# Reviewing a nanobody interface on a DUF1462 family protein

The site on this DUF1462 family protein from Ignavibacteria poses a problem of mixed chemistry. Helical phenylalanines lie among lysines and acidic side chains, with polar loops alongside, so a binder has to cover nonpolar surface while leaving the nearby charges either paired or in water.

Target sequence: MQSKIKLQIFGMPIAACDENKTWRAASNMVFRKITDKFGSIVECEYIELYSPESFSHSEVMKLLKENNEKPPYIFINNELVKSNGKLSERVIITEIEKVFLINTKGNT

Starting nanobody (VHH): EVQLVESGGGVVQPGGSLRLSCVASRIILSDDYNAWYRQTPGNQRDWLATILTTGITLYADSVKGRFTVSRDNAKNTVYLQMNSLRPEDTALYYCRDIDNDYWGQGTLVTVSS

Modelled complex:
């Protein structure tokens, strides 16, 4: 029995002149590719840092306060898997595949 | 040129079974994610199932337990076994090589009494 995977990307709110270069836009491009590959099994969400929703994520707020890991933050099933730098769908796909591999091992 | 060719569609009664095939040329399906979709007139294509390069399979809730995706690497072919078919499964069925975004032309499945 397959279970849903939660993919969350937390990005800084950027007052960018080019809306296509925001973290939200980059995340939505990645989400489209993830949905193409995994369908509805992966539920994708972009969360703007310093929004009311982001404050309920204590691990994210800790990362911001410590400032050792720079956004964007990529979480899969509530675990940080990647931070800092450009969003890579290849890295995200690999991390998702690890979750499926673990689940298949438990069922095989 | 790259081609994906679906076959196996047809007319079947409710509760029946069909097996769809998708044969690829000039690409190796097992290097990529492969998926099945279906489409009814006036609607967008609905995702049904994906088979990963590792062979792990994923299913939409609407078909889980009734449909099975599989791949025969020696034949460069992906299958969709459809069991317990319902009238609402009537649609044009497409296979896709996701990584390269190649689509087949579709095979029609009609489920009616």
């Amino acid at each position: 029995m397959q279970s849903k995977i939660k993919l969350q990307i937390f990005g800084m709110p950027i007052a960018a002149c080019d809306e296509n270069k925001t973290w939200r836009a980059a995340s939505n491009m990645v989400f489209r590719k993830i949905t193409d590959k995994f369908g509805s099994i992966v539920e994708c969400e972009y969360i703007e840092l310093y929004s009311p929703e982001s404050f309920s994520h204590s691990e994210v707020m800790k990362l911001l306060k410590e400032n050792n890991e720079k956004p964007p933050y990529i979480f899969i099933n509530n675990e940080l898997v990647k931070s800092n730098g450009k969003l890579s769908e290849r890295v995200i796909i690999t991390e998702i595949e690890k979750v499926f591999l673990i689940n298949t091992k438990g069922n095989t | 040129e790259v081609q994906l060719v679906e076959s196996g569609g047809g007319v079947v009664q409710p509760g029946g079974s069909l097996r769809l095939s998708c044969v690829a040329s000039r690409i190796i399906l097992s290097d990529d994610y492969n998926a099945w979709y279906r489409q009814t007139p006036g609607n967008q294509r609905d995702w049904l199932a994906t088979i990963l390069t590792t062979g792990i399979t994923l299913y939409a809730d609407s078909v889980k337990g009734r449909f099975t995706v599989s791949r025969d690497n020696a034949k460069n072919t992906v299958y969709l076994q459809m069991n317990s078919l319902r009238p609402e499964d009537t649609a044009l069925y497409y296979c896709r090589d996701i990584d390269n975004d190649y689509w087949g032309q579709g095979t029609l499945v009609t489920v009616s009494s």

Numbering is sequential along each chain. All structures and binding effects described here are computed predictions, not measurements. Each round mutates the running best and is compared with it.

## The helical face and its edges

Round 1 logs L52->D in CDR2. Predicted affinity for the target worsens. The leucine rests against target F100, whereas the aspartate variant cannot be placed with confidence. A carboxylate probably pays too much to shed water beside that ring.

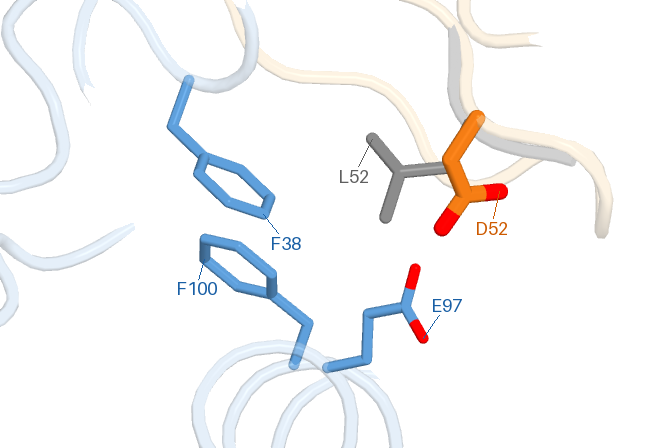
L52->D laid onto the earlier pose near target F38, E97 and F100, with the old side chain gray, the new one orange and target residues blue. Here and below, any dashes link polar atoms that lie close in one sampled model; the text counts only contacts that most of the models share.

In round 2, Y33->W in CDR1 appears to impair predicted binding. The tyrosine lies against target K37 and F38 and hydrogen-bonds to E97. Tryptophan gives no reliable pose, suggesting that a larger aromatic cannot reproduce this pairing of ring and hydroxyl.

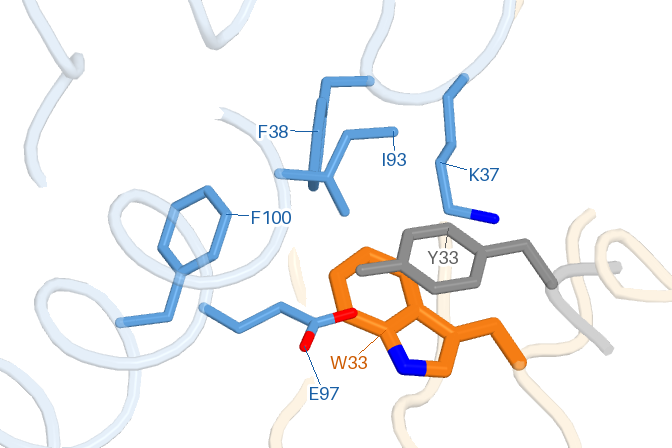
Y33->W with target K37, F38, I93, E97 and F100.

Round 3's I98->L variant, in CDR3, looks like neither a better nor a worse binder than the running best in the prediction. Leucine keeps the contact with target K37 and also reaches D36, to no evident benefit. Isoleucine stays.

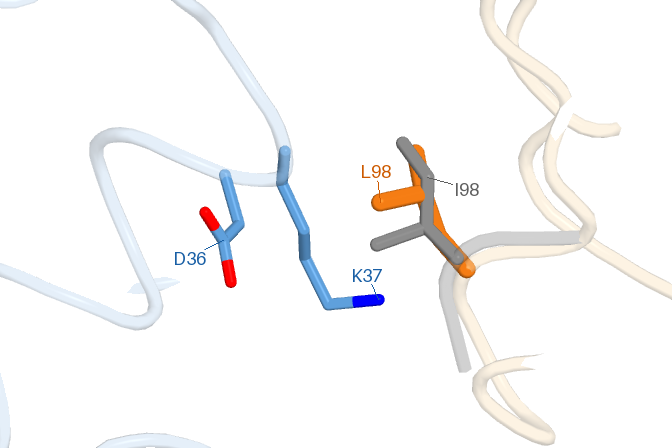
I98->L beside target D36 and K37.

Round 4 logs Y33->N. Computed affinity falls, and the binding geometry becomes uncertain. Asparagine can hydrogen-bond, but is probably too short to reach target E97 while covering K37 and F38.

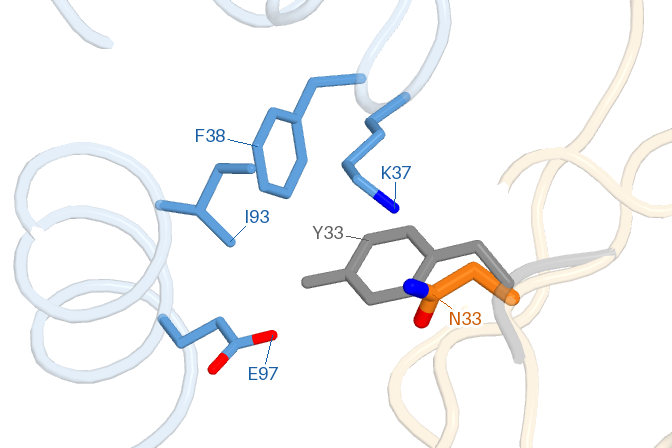
Y33->N laid onto the earlier pose, with target K37, F38, I93 and E97.

In round 5, L58->T in CDR2 appears to weaken modelled binding. Leucine touches both target F38 and F100, and the variant has no dependable pose. The shorter, more polar threonine likely covers those rings poorly.

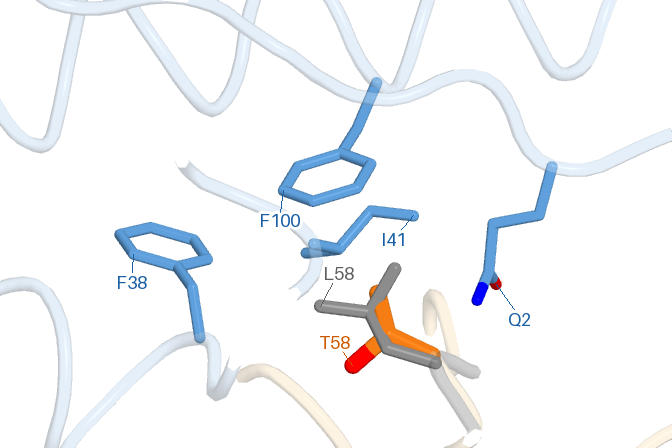
L58->T with target Q2, F38, I41 and F100.

Round 6's Y59->W variant, also in CDR2, looks like a better predicted binder than the running best and is carried forward. The backbone hydrogen bond to target Q2 persists, and the indole now lies against Q2 as binder K64 loses that contact. The broader ring may account for the gain.

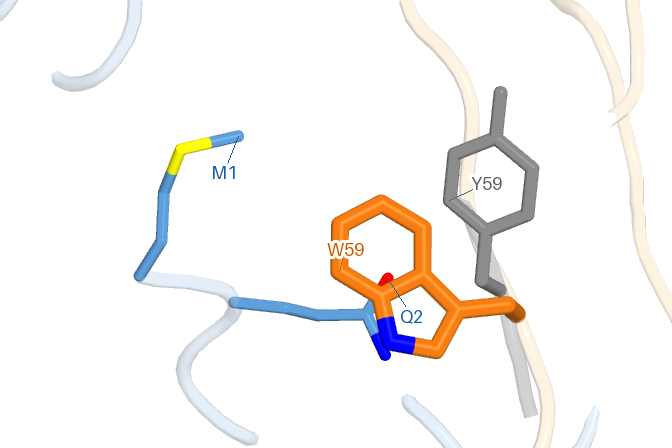
Y59->W beside target M1 and Q2.

## Target D36 and the phenylalanine patch

Round 7 logs Y33->D + I56->L + R96->G. Predicted affinity worsens sharply, and no trustworthy pose emerges. In the running best, binder Y33 hydrogen-bonds to target E97, binder I56 in CDR2 touches target F100, and binder R96 in CDR3 forms a salt bridge with target D36. Adding an acid near E97 and deleting the bridge could both hurt, but their effects cannot be separated.

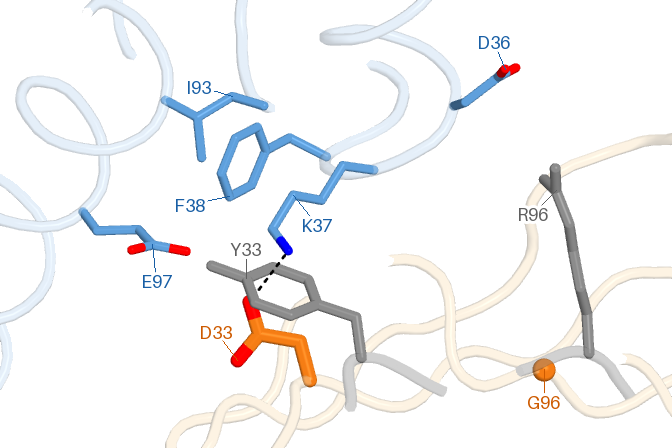
Y33->D + R96->G with target D36, K37, F38, I93 and E97.

In round 8, R96->Y appears to impair computed binding severely. Tyrosine cannot supply the positive charge that pairs with target D36, and the variant's placement is unresolved. This single mutation points to the salt bridge as an anchor.

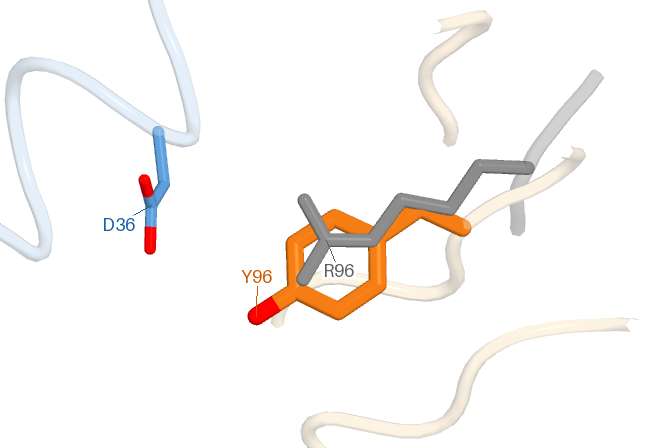
R96->Y beside target D36.

Round 9's L58->A variant is predicted to be a far worse binder than the running best. Leucine here spans target F38, I41 and F100, while the alanine variant has no clear pose. A lone methyl group presumably leaves that nonpolar surface uncovered.

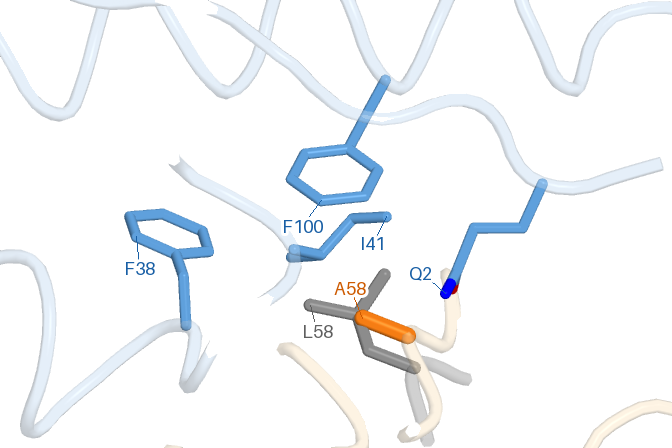
L58->A with target Q2, F38, I41 and F100.

Round 10 logs L52->F. Predicted affinity improves, and the mutation is kept. Phenylalanine retains target F100 and extends to F38, so wider nonpolar coverage is a plausible cause. Elsewhere, binder Y33 and R96 settle against target E97 and D36 respectively, while binder I56 loses touch with target F100.

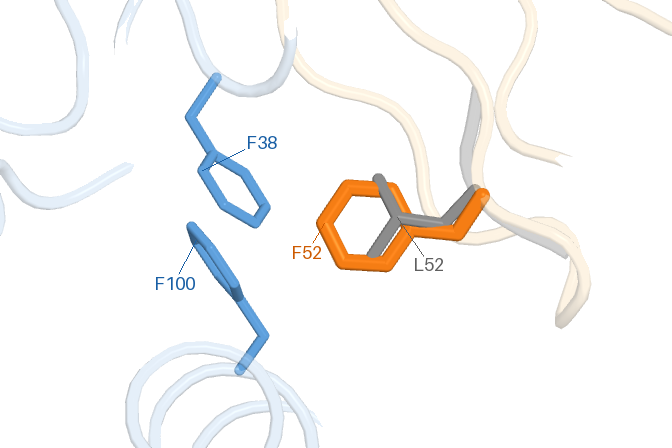
L52->F beside target F38 and F100.

In round 11, Y33->L + F52->L + L58->Q appears to damage modelled binding badly, leaving the pose in doubt. The binder gives up the hydroxyl suited to target E97, shrinks a side chain that meets F38 and F100, and brings an amide to the same patch. Round 10 suggests that F52->L contributes, but each mutation's share is unknown.

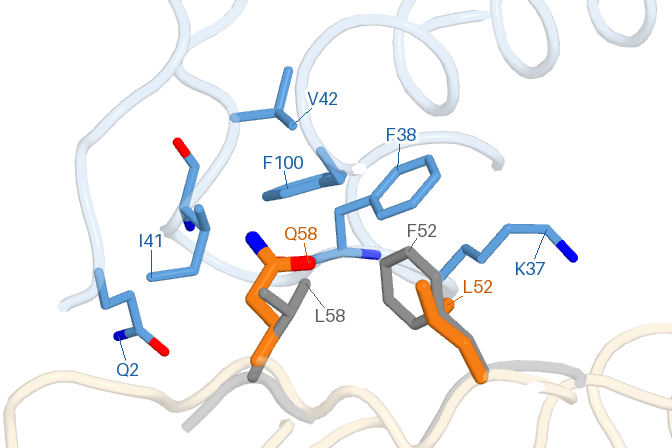
L58->Q + F52->L laid onto the earlier pose, with target residues including F38, I41 and F100.

## The polar rim and the CDR2 surface

Round 12's I98->V variant looks like a better binder in the prediction and becomes the running best. Valine touches target D36 as well as K37. Leucine reaches the same residues in round 3 without a gain, though in an earlier design, so the contacts alone do not explain the improvement.

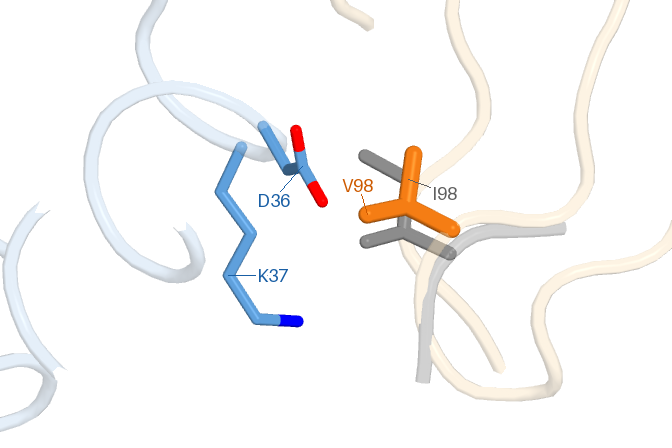
I98->V beside target D36 and K37.

Round 13 logs Y33->P. Expected affinity drops steeply, with no convincing pose. Proline offers neither an aromatic face for target K37 and F38 nor a donor for E97, and it may also distort CDR1.

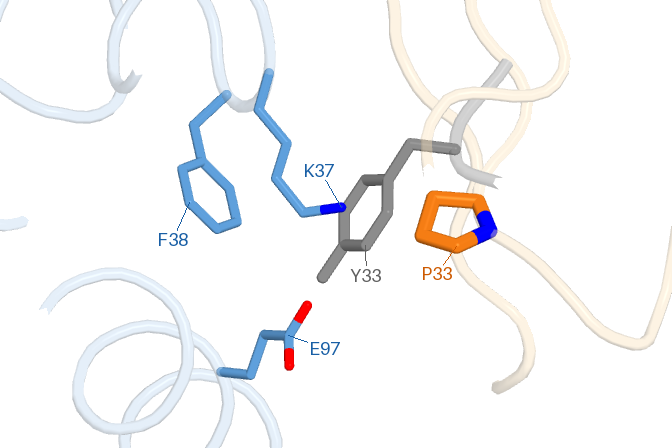
Y33->P with target K37, F38 and E97.

In round 14, T57->D in CDR2 appears to impair predicted binding greatly. Either residue only grazes target Q2, but the binder's framework Y37 loses its hydrogen bond to the backbone of target D36. The local contacts do not account for so large a loss, and the added charge may act indirectly.

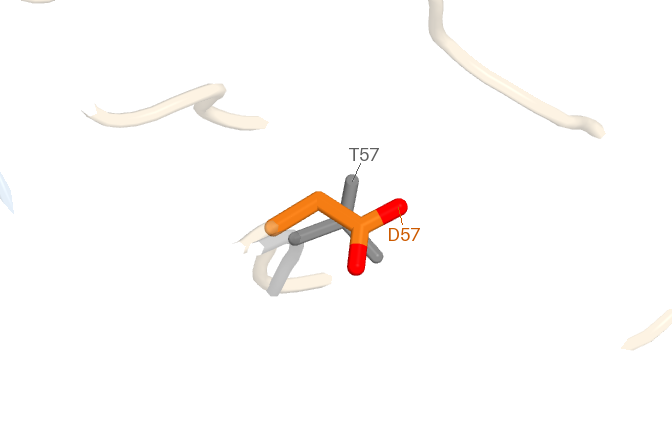
T57->D, with no target residue near enough to be drawn.

Round 15's F52->M + L58->I + W59->Y variant looks like a better modelled binder than the running best, and all three mutations are carried forward. Methionine still meets target F38 and F100, and isoleucine still covers F38, I41 and F100. Tyrosine keeps the backbone hydrogen bond to target Q2, while packing against Q2 passes back to binder K64. A closer fit over the same patch is possible, but no single mutation can be credited.

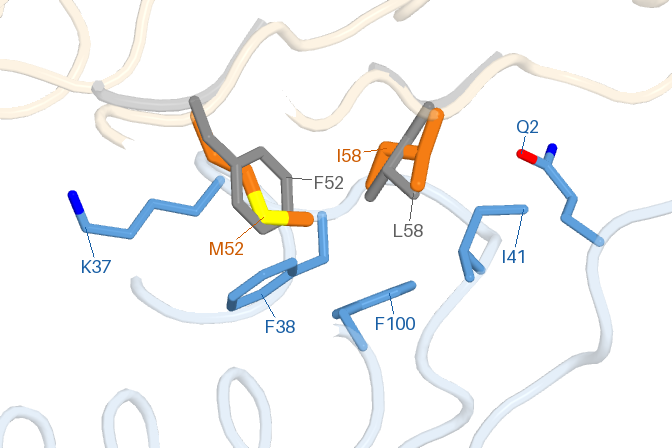
L58->I + F52->M with target Q2, K37, F38, I41 and F100.

Round 16 logs R96->N. Computed affinity worsens. Arginine lies against target D36 and pairs with its charge, whereas the short, neutral asparagine makes no lasting contact. Binder Y37 also loses its hydrogen bond to that residue's backbone, and binder T50 no longer presses on target K37, suggesting that the arginine steadies its surroundings.

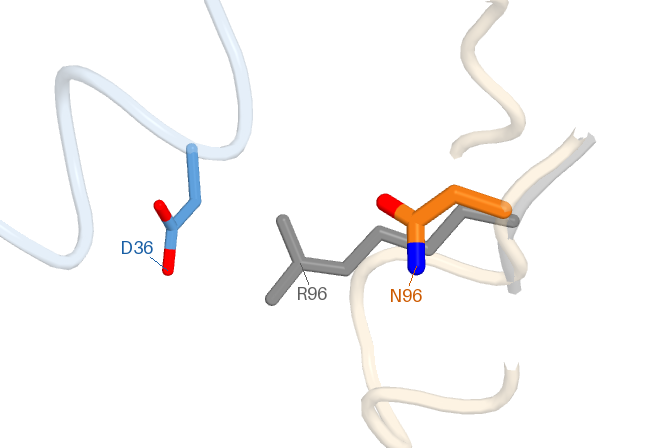
R96->N beside target D36.

In round 17, Y59->W appears to have no real effect on predicted binding, so tyrosine stays. The indole again lies against target Q2 with the backbone hydrogen bond intact, but binder K64 and T50 lose their packing against target Q2 and K37 respectively. These changes may cancel, and the benefit in round 6 seems to depend on the surrounding sequence.

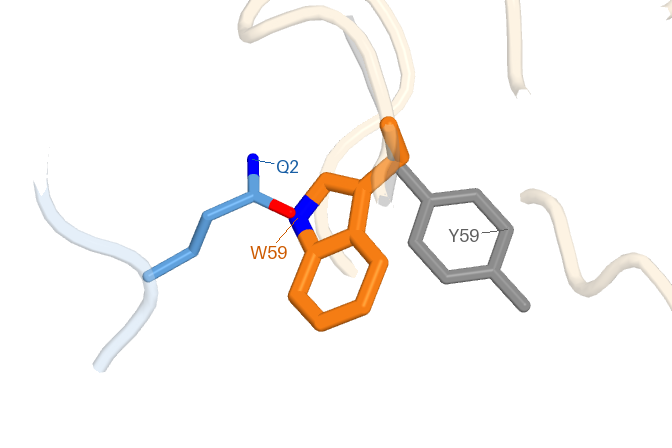
Y59->W beside target Q2.

## The whole interface

The best design is the one from round 15. It differs from the start by L52->M + L58->I + I98->V and is predicted to bind far better, with a confidently modelled interface.

Final sequence: EVQLVESGGGVVQPGGSLRLSCVASRIILSDDYNAWYRQTPGNQRDWLATIMTTGITIYADSVKGRFTVSRDNAKNTVYLQMNSLRPEDTALYYCRDVDNDYWGQGTLVTVSS

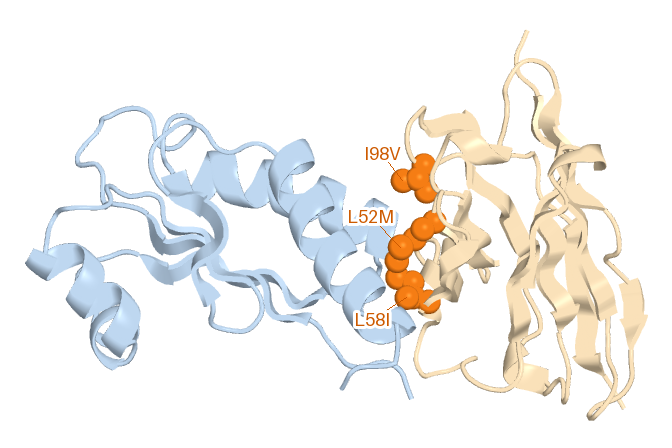
The final complex, with the target pale blue, the binder pale orange and the side chains that differ from the start as orange spheres.

The predictions favor substantial nonpolar side chains over target F38, I41 and F100. At binder position 52, phenylalanine outperforms leucine, and methionine serves alongside isoleucine at 58 in the best combination. Beside this patch they favor tyrosine at binder 33, which combines packing with a hydrogen bond to target E97, and arginine at binder 96, paired with target D36. Every variant that replaces either is predicted to bind worse.

At the rim, valine is the preferred residue at binder 98, while position 59 bonds through its backbone and accepts tyrosine or tryptophan. Binder W47 covers target F38, G39 and I41, and binder D61 and D99 form salt bridges with target K4 and K37 respectively, though no round tests these contacts. The predictions argue against aspartate at binder 52 or 57, small or polar side chains at 58, and giving up the tyrosine at 33 or the arginine at 96.